Side-chain edits in a minibinder against a DjlA domain protein

The target was the co-chaperone DjlA N-terminal domain-containing protein from Phyllobacteriaceae.

Target sequence: MRCSAAPACVAAWAALRTDQQNERGPMSTVSQQEALVFVMVTMAAADSNLSERELSRIGNLVDTLPVFDGYSRDQLVDTANRCTAILNEPNGLDKILGIIREGVPERLHDTAYAVGTEIAAADLHVEQEELRFLQMLRDELDLDKLVVAAIERSARARFRLP

Starting binder sequence: SEEAERRRRRLEYEKIRYRAQAFLALLIIWLFGGSLDEEIIRRFEEYYREVMAKVEEIEEEEEELEEEQ

All structures and outcomes described here were predicted by computation, and none was measured in an experiment.

1. The edits p.Leu27Met and p.Leu31Val, both in the binder's first helix, improved the modelled interface. Met27 kept the leucine's contacts with target Leu55, Leu76 and Val77 and also reached Ala80, suggesting that a longer, flexible side chain suited this hydrophobic patch. Val31 stayed against target Arg73, lost a backbone hydrogen bond to it, and exchanged Leu76 for Val77. The binder also shifted, and neither edit could be credited alone. This variant became the parent, the design on which further edits were made.

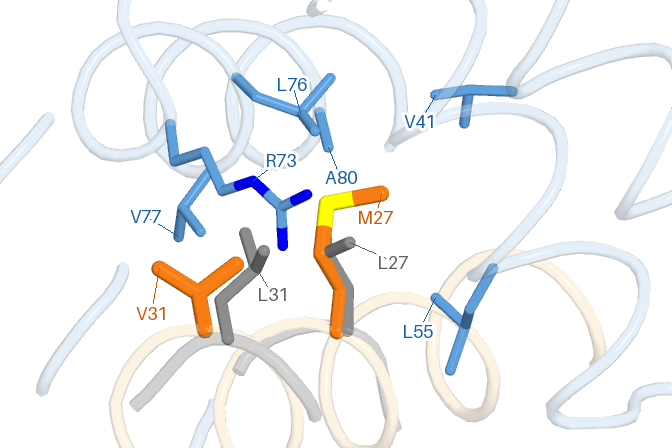
The edits p.Leu27Met and p.Leu31Val, with old side chains in gray, new ones in orange, and target residues including Leu55, Arg73, Val77 and Ala80 in blue. Each close-up shows one of several predicted models, with close polar atoms joined by dashes; the description keeps to bonds found in a majority of the models.

2. With p.Leu24Ile in the first helix and p.Tyr48Arg in the second, predicted affinity was far lower. Ile24 met target Ala80 and Asn81 as leucine had, while Arg48 lost only the tyrosine's glancing contact with target Leu50. These contacts did not explain so large a decline, although isoleucine's weaker preference for helices may have contributed. The parent was kept.

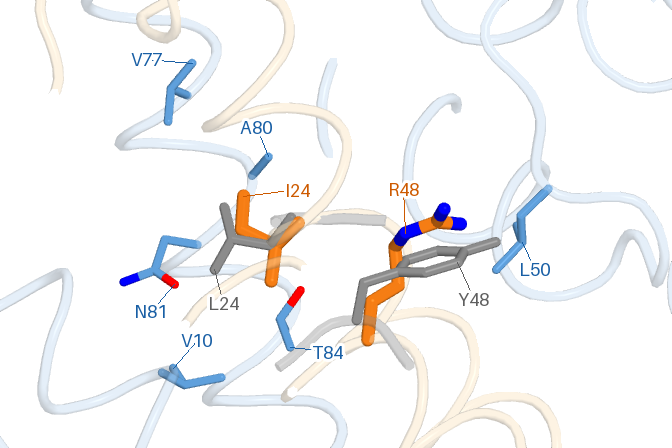
The edits p.Leu24Ile and p.Tyr48Arg, with target Leu50, Ala80 and Asn81.

3. The variant carrying p.Val31Ile and p.Tyr48Val came out about level in the prediction and was set aside. Ile31 lay against target Leu76 and Val77 instead of Arg73 and Val77, so either branched side chain appeared to fit. Val48 made no lasting contact, which suggested that the tyrosine's brush with target Leu50 was dispensable.

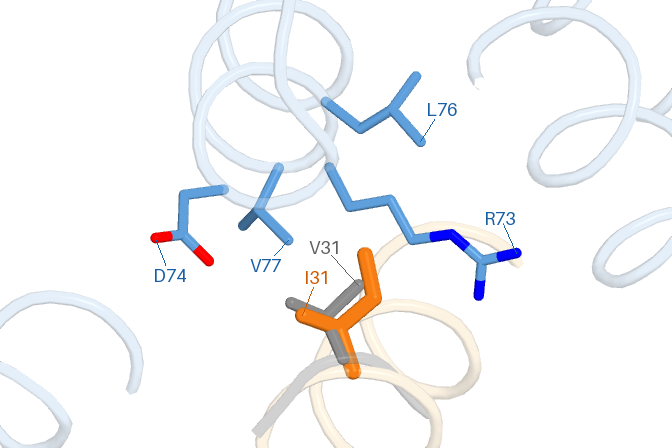
The edit p.Val31Ile, with target Arg73, Leu76 and Val77.

4. Two edits in the second helix, p.Arg43Ala and p.Glu59Lys, left predicted affinity essentially unchanged. Binder Arg43 had rested on target Ser4 and Ala6, whereas alanine only grazed Ala6 and Val10. Lys59 just reached target Ser48, where glutamate had had no steady partner. Neither position seemed to contribute much, and the parent stood.

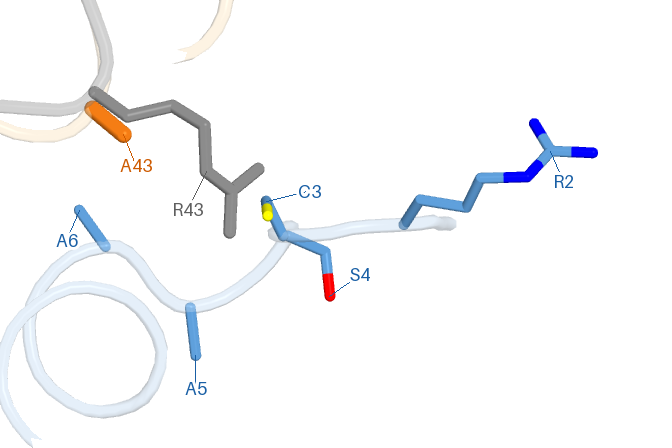
The edit p.Arg43Ala, with target Ser4 and Ala6.

5. Together, p.Lys15Asn and p.Ala25Phe in the first helix were expected to reduce affinity sharply. The short, neutral Asn15 lost the lysine's salt bridge to target Glu129. Binder position 25 had no steady target contact before or after. The missing charge pair was a plausible cause, but an effect of the bulky phenylalanine on the binder's own fold could not be excluded. Both edits were dropped.

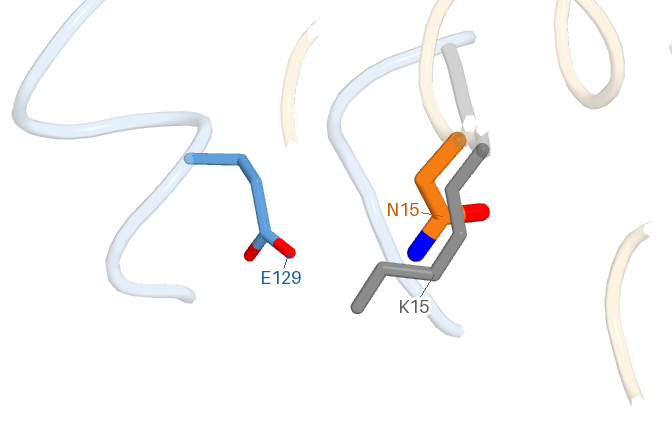
The edit p.Lys15Asn, with target Glu129.

6. After p.Phe23Leu and p.Phe44Leu, one in each helix, the modelled interface was about as good as before. Binder Phe23 had touched target Ala44, Leu50, Glu54, Leu55 and Ile58; in a shifted pose, leucine met Val41, Leu50 and Leu55. Leu44 gave up the ring's contacts with target Cys9 and Val10. Neither ring appeared essential, but the variant did not replace the parent.

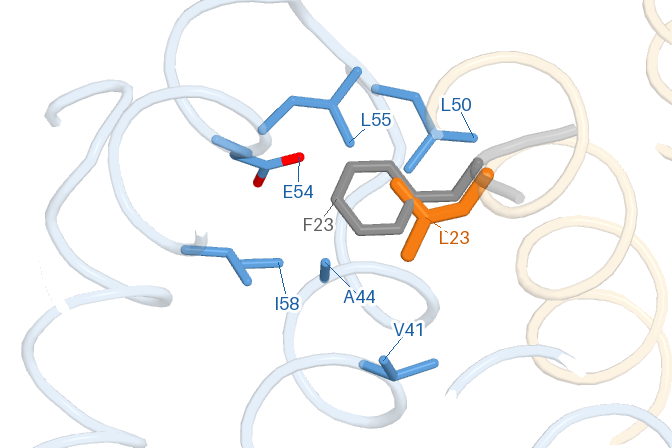
The edit p.Phe23Leu, with target Val41, Leu50 and Leu55.

7. Combining p.Glu12Lys and p.Ile16Tyr in the first helix put the variant far behind in the prediction. Binder Glu12 had formed a salt bridge with target Arg132; lysine paired with target Glu129 instead and brought a like charge near Arg132. Binder Lys15 lost its own bridge to Glu129. Tyr16 extended beyond target Ala45 to Ala46, Leu87 and Leu93 and hydrogen-bonded to the Thr42 backbone. Disturbed charge pairing or crowding may have outweighed these added contacts, and the parent remained.

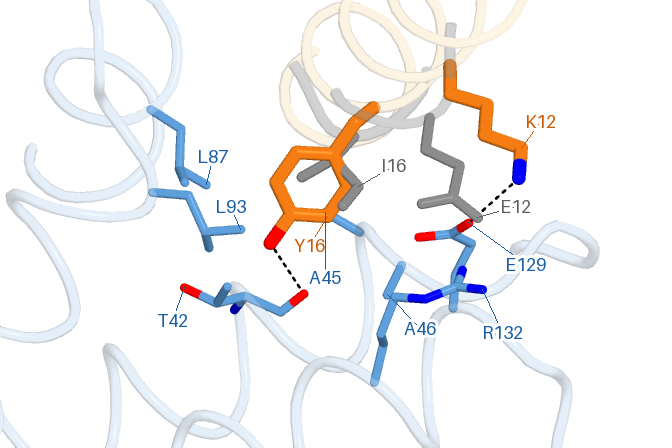
The edits p.Glu12Lys and p.Ile16Tyr, with target Thr42, Ala45, Glu129 and Arg132.

8. With p.Ile16Pro and p.Phe32Asn, the modelled interface deteriorated severely. In the parent, Ile16 had touched target Ala45, and Phe32 had covered target Asp74 and Val77. The variant could not be placed reliably, so its contacts were unknown. Proline may have disrupted the first helix, and polar asparagine would have been a poor cover for a valine. Neither edit was kept.

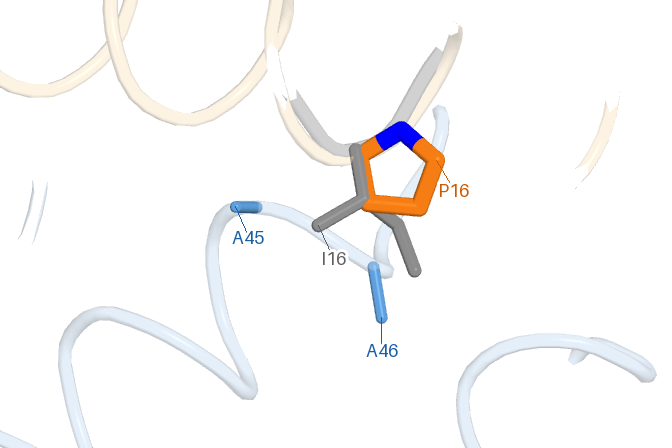
The edit p.Ile16Pro laid onto the parent's pose, with target Ala45 and Ala46.

9. Predicted affinity was much lower for p.Ile16Val with p.Ala20Glu, and the variant was discarded. No dependable binding arrangement emerged. Binder Ala20 had sat directly against target Thr84, where a long, charged side chain may have lacked room. Shortening Ile16 could also have loosened its contact with target Ala45.

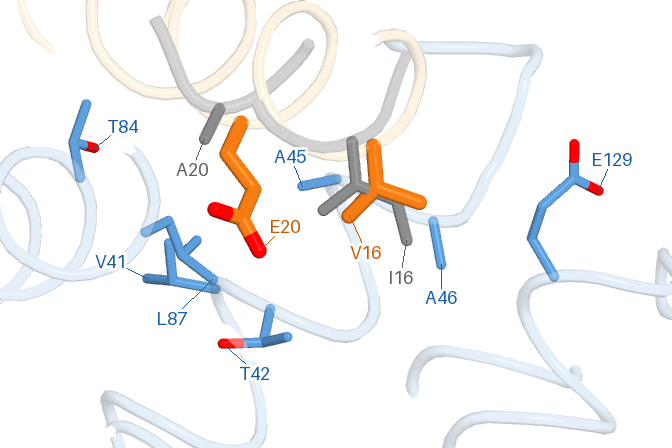
The edits p.Ile16Val and p.Ala20Glu laid onto the parent's pose, with target Ala45, Thr84 and Leu87.

10. The pair p.Met27Val and p.Ile28Tyr came out far behind the parent in the prediction and was not retained. Val27 held on to target Val77 but no longer reached Leu55, Leu76 or Ala80. Binder position 28 moved from target Trp13 to Val77. Valine probably left the hydrophobic patch underfilled, although the tyrosine's share in the outcome was unresolved.

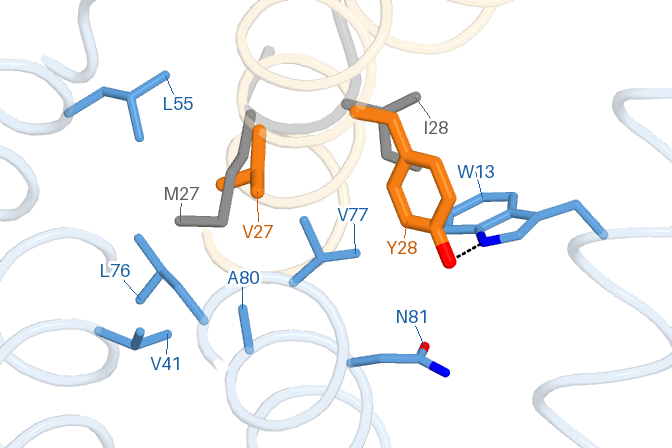
The edits p.Met27Val and p.Ile28Tyr, with target Trp13, Leu55, Leu76, Val77 and Ala80.

11. Introducing p.Tyr13Asp in the first helix and p.Lys54Leu in the second was expected to enhance affinity. Asp13 traded the tyrosine's contact with target Leu93 for a salt bridge to Arg132. Leu54 settled against target Arg2, whereas lysine had made no steady contact. Salt bridges also appeared from binder Glu14 to target Arg2 and from binder Arg19 to target Glu129. Both edits made the binder more negative near target arginines, so either could have helped. This variant became the parent.

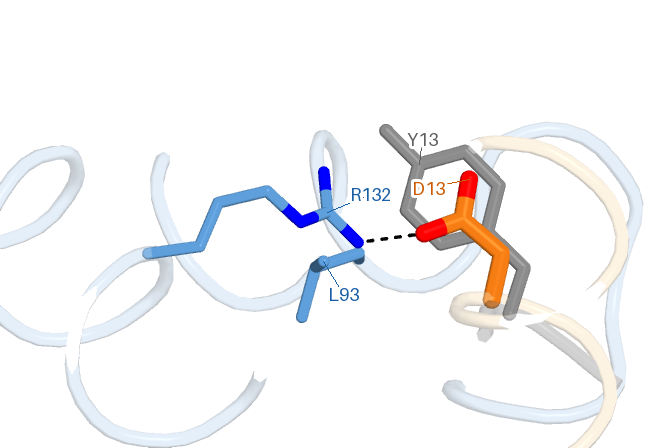
The edit p.Tyr13Asp, with target Leu93 and Arg132.

12. The edits p.Gln21Asn and p.Phe23Leu made little difference to predicted affinity. Asn21 preserved the glutamine's contact with target Thr84 and its hydrogen bond to Asn88, and added Ala6, so the shorter amide seemed adequate. Leu23 touched only target Val41 and Leu55, again suggesting that the ring's wider reach was unnecessary. The parent was unchanged.

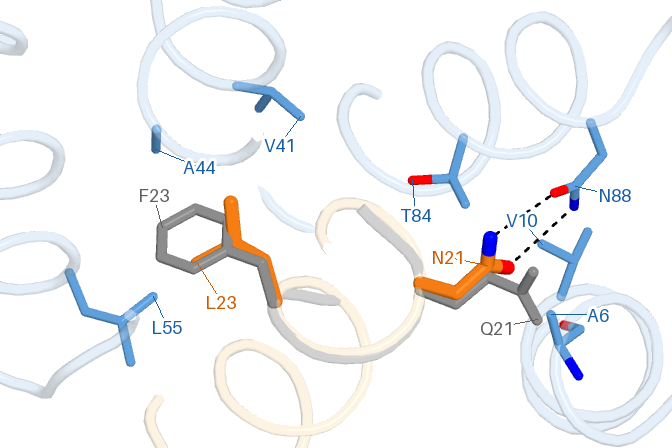
The edits p.Gln21Asn and p.Phe23Leu, with target Val41, Leu55, Thr84 and Asn88.

13. When p.Arg9Ala accompanied p.Phe23Gln, the modelled interface deteriorated greatly. Binder Arg9 had leaned on target Arg132, and Phe23 had occupied the largely nonpolar surface around target Leu50, Leu55 and Ile58. A polar amide probably suited that surface less well than phenylalanine or leucine. However, no trustworthy pose was obtained, and removing Arg9 may also have mattered. Both edits were abandoned.

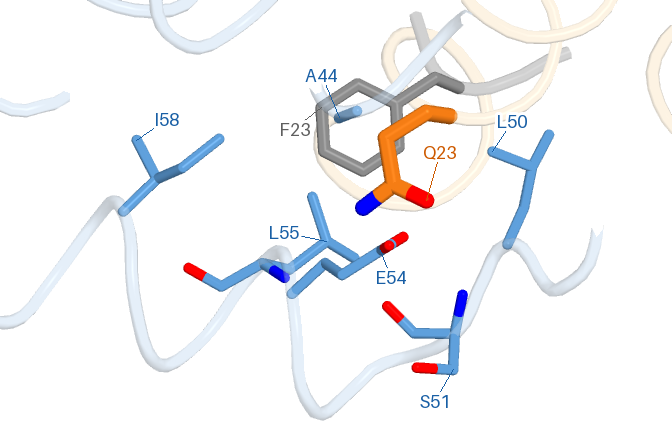
The edit p.Phe23Gln laid onto the parent's pose, with target Leu50, Leu55 and Ile58.

14. A variant with p.Ile16Tyr and p.Trp30His had far lower predicted affinity and was not carried forward. Tyr16 added target Leu93 to the contacts with Ala45 and Ala46, but the bridge from binder Asp13 to target Arg132 disappeared. Near the end of the first helix, Trp30 had spanned target Leu55, Ser56 and Arg73, while histidine reached only Leu55. Excess bulk at one site, too little at the other, or both may have been responsible.

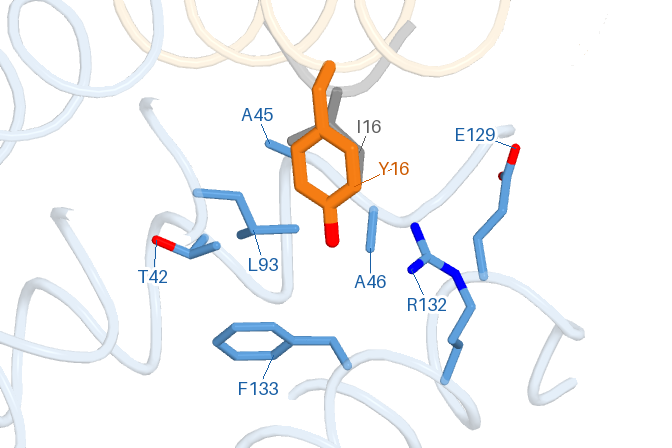
The edit p.Ile16Tyr, with target Ala45, Ala46, Leu93 and Arg132.

15. With p.Arg17Ala and p.Phe23Leu, the variant came out ahead in the prediction and became the parent. Ala17 retained the contact and backbone hydrogen bond with target Asn88, neither of which appeared to need the long arginine. Leu23 again met target Val41 and Leu55, and binder Ala20 gained a backbone hydrogen bond to target Thr84. Smaller side chains may have let the helix sit closer. The level outcomes of earlier Leu23 variants pointed toward Ala17, but neither edit was tested alone.

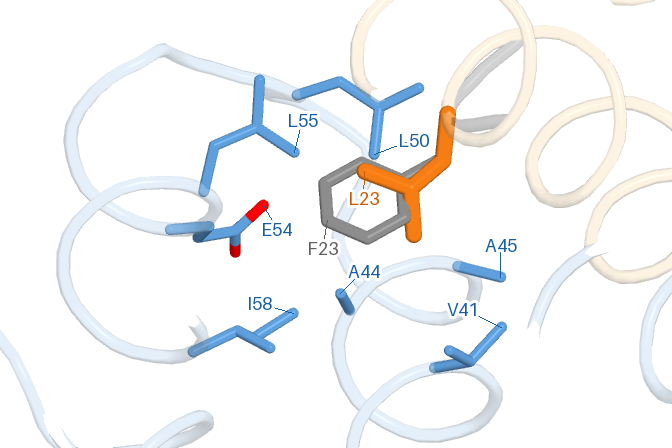
The edit p.Phe23Leu, with target Val41, Ala44, Leu50 and Leu55.

16. The combination of p.Ile16Phe and p.Trp30Tyr was expected to reduce affinity greatly. Phe16 kept target Ala45 and Ala46 and exchanged Leu87 for Thr42 and Leu93, while binder Asp13 again lost its bridge to target Arg132. Tyr30 kept target Leu55 and hydrogen-bonded to Glu52 but gave up Ser56, Gly59 and Arg73. Every variant with an aromatic residue at position 16 had lost a nearby salt bridge, consistent with crowding, though each carried a second edit. The parent was retained.

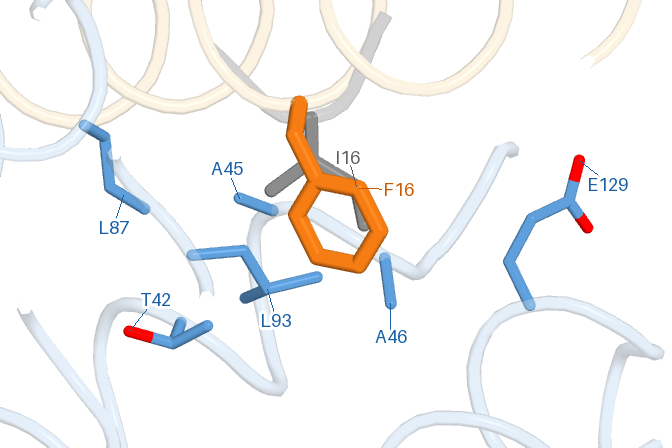
The edit p.Ile16Phe, with target Thr42, Ala45, Ala46, Leu87 and Leu93.

The best design was variant 15, which came out far ahead of the starting binder in the prediction and had a confidently modelled interface. It carried p.Tyr13Asp, p.Arg17Ala, p.Phe23Leu, p.Leu27Met, p.Leu31Val and p.Lys54Leu.

Final binder sequence: SEEAERRRRRLEDEKIAYRAQALLALMIIWVFGGSLDEEIIRRFEEYYREVMALVEEIEEEEEELEEEQ

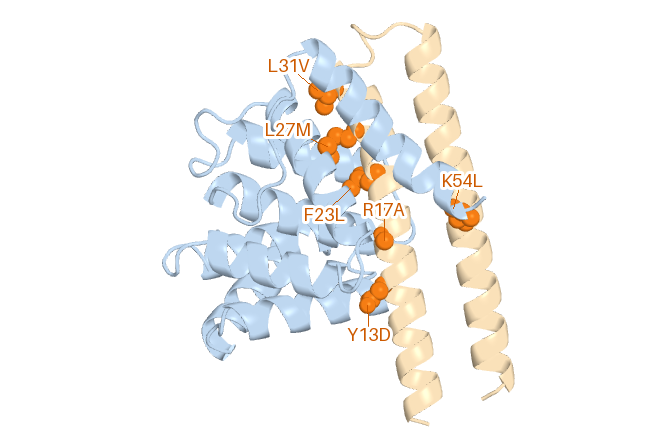
The whole final complex, with the target in pale blue, the binder in pale orange, and side chains that differ from the start as orange spheres.

The predictions favored a binder whose first helix carried most of the interface. Its hydrophobic stretch covered the target surface around Leu55, Val77 and Ala80, using leucine or phenylalanine at 23, leucine at 24, methionine at 27, tryptophan at 30, valine or isoleucine at 31, and phenylalanine at 32. In the middle, the favored binder residues were Ile16 against target Ala45, and small Ala17 and Ala20 with an amide at 21 against target Thr84 and Asn88. Toward the amino terminus, charges were complementary: binder Glu12 and Asp13 paired with target Arg132, binder Glu14 with target Arg2, and binder Lys15 with target Glu129. The second helix placed Leu54 against target Arg2 and tolerated the edits tried at 43, 44 and 59.

The predictions disfavored variants with an aromatic residue or proline at binder position 16, a charge at 20 or 48, a polar residue at 23 or 32, beta branching at 24 or 27, a smaller ring at 30, or disrupted charge pairs at 12 and 15. Because the edits came in pairs, each of these single-position preferences remained an inference.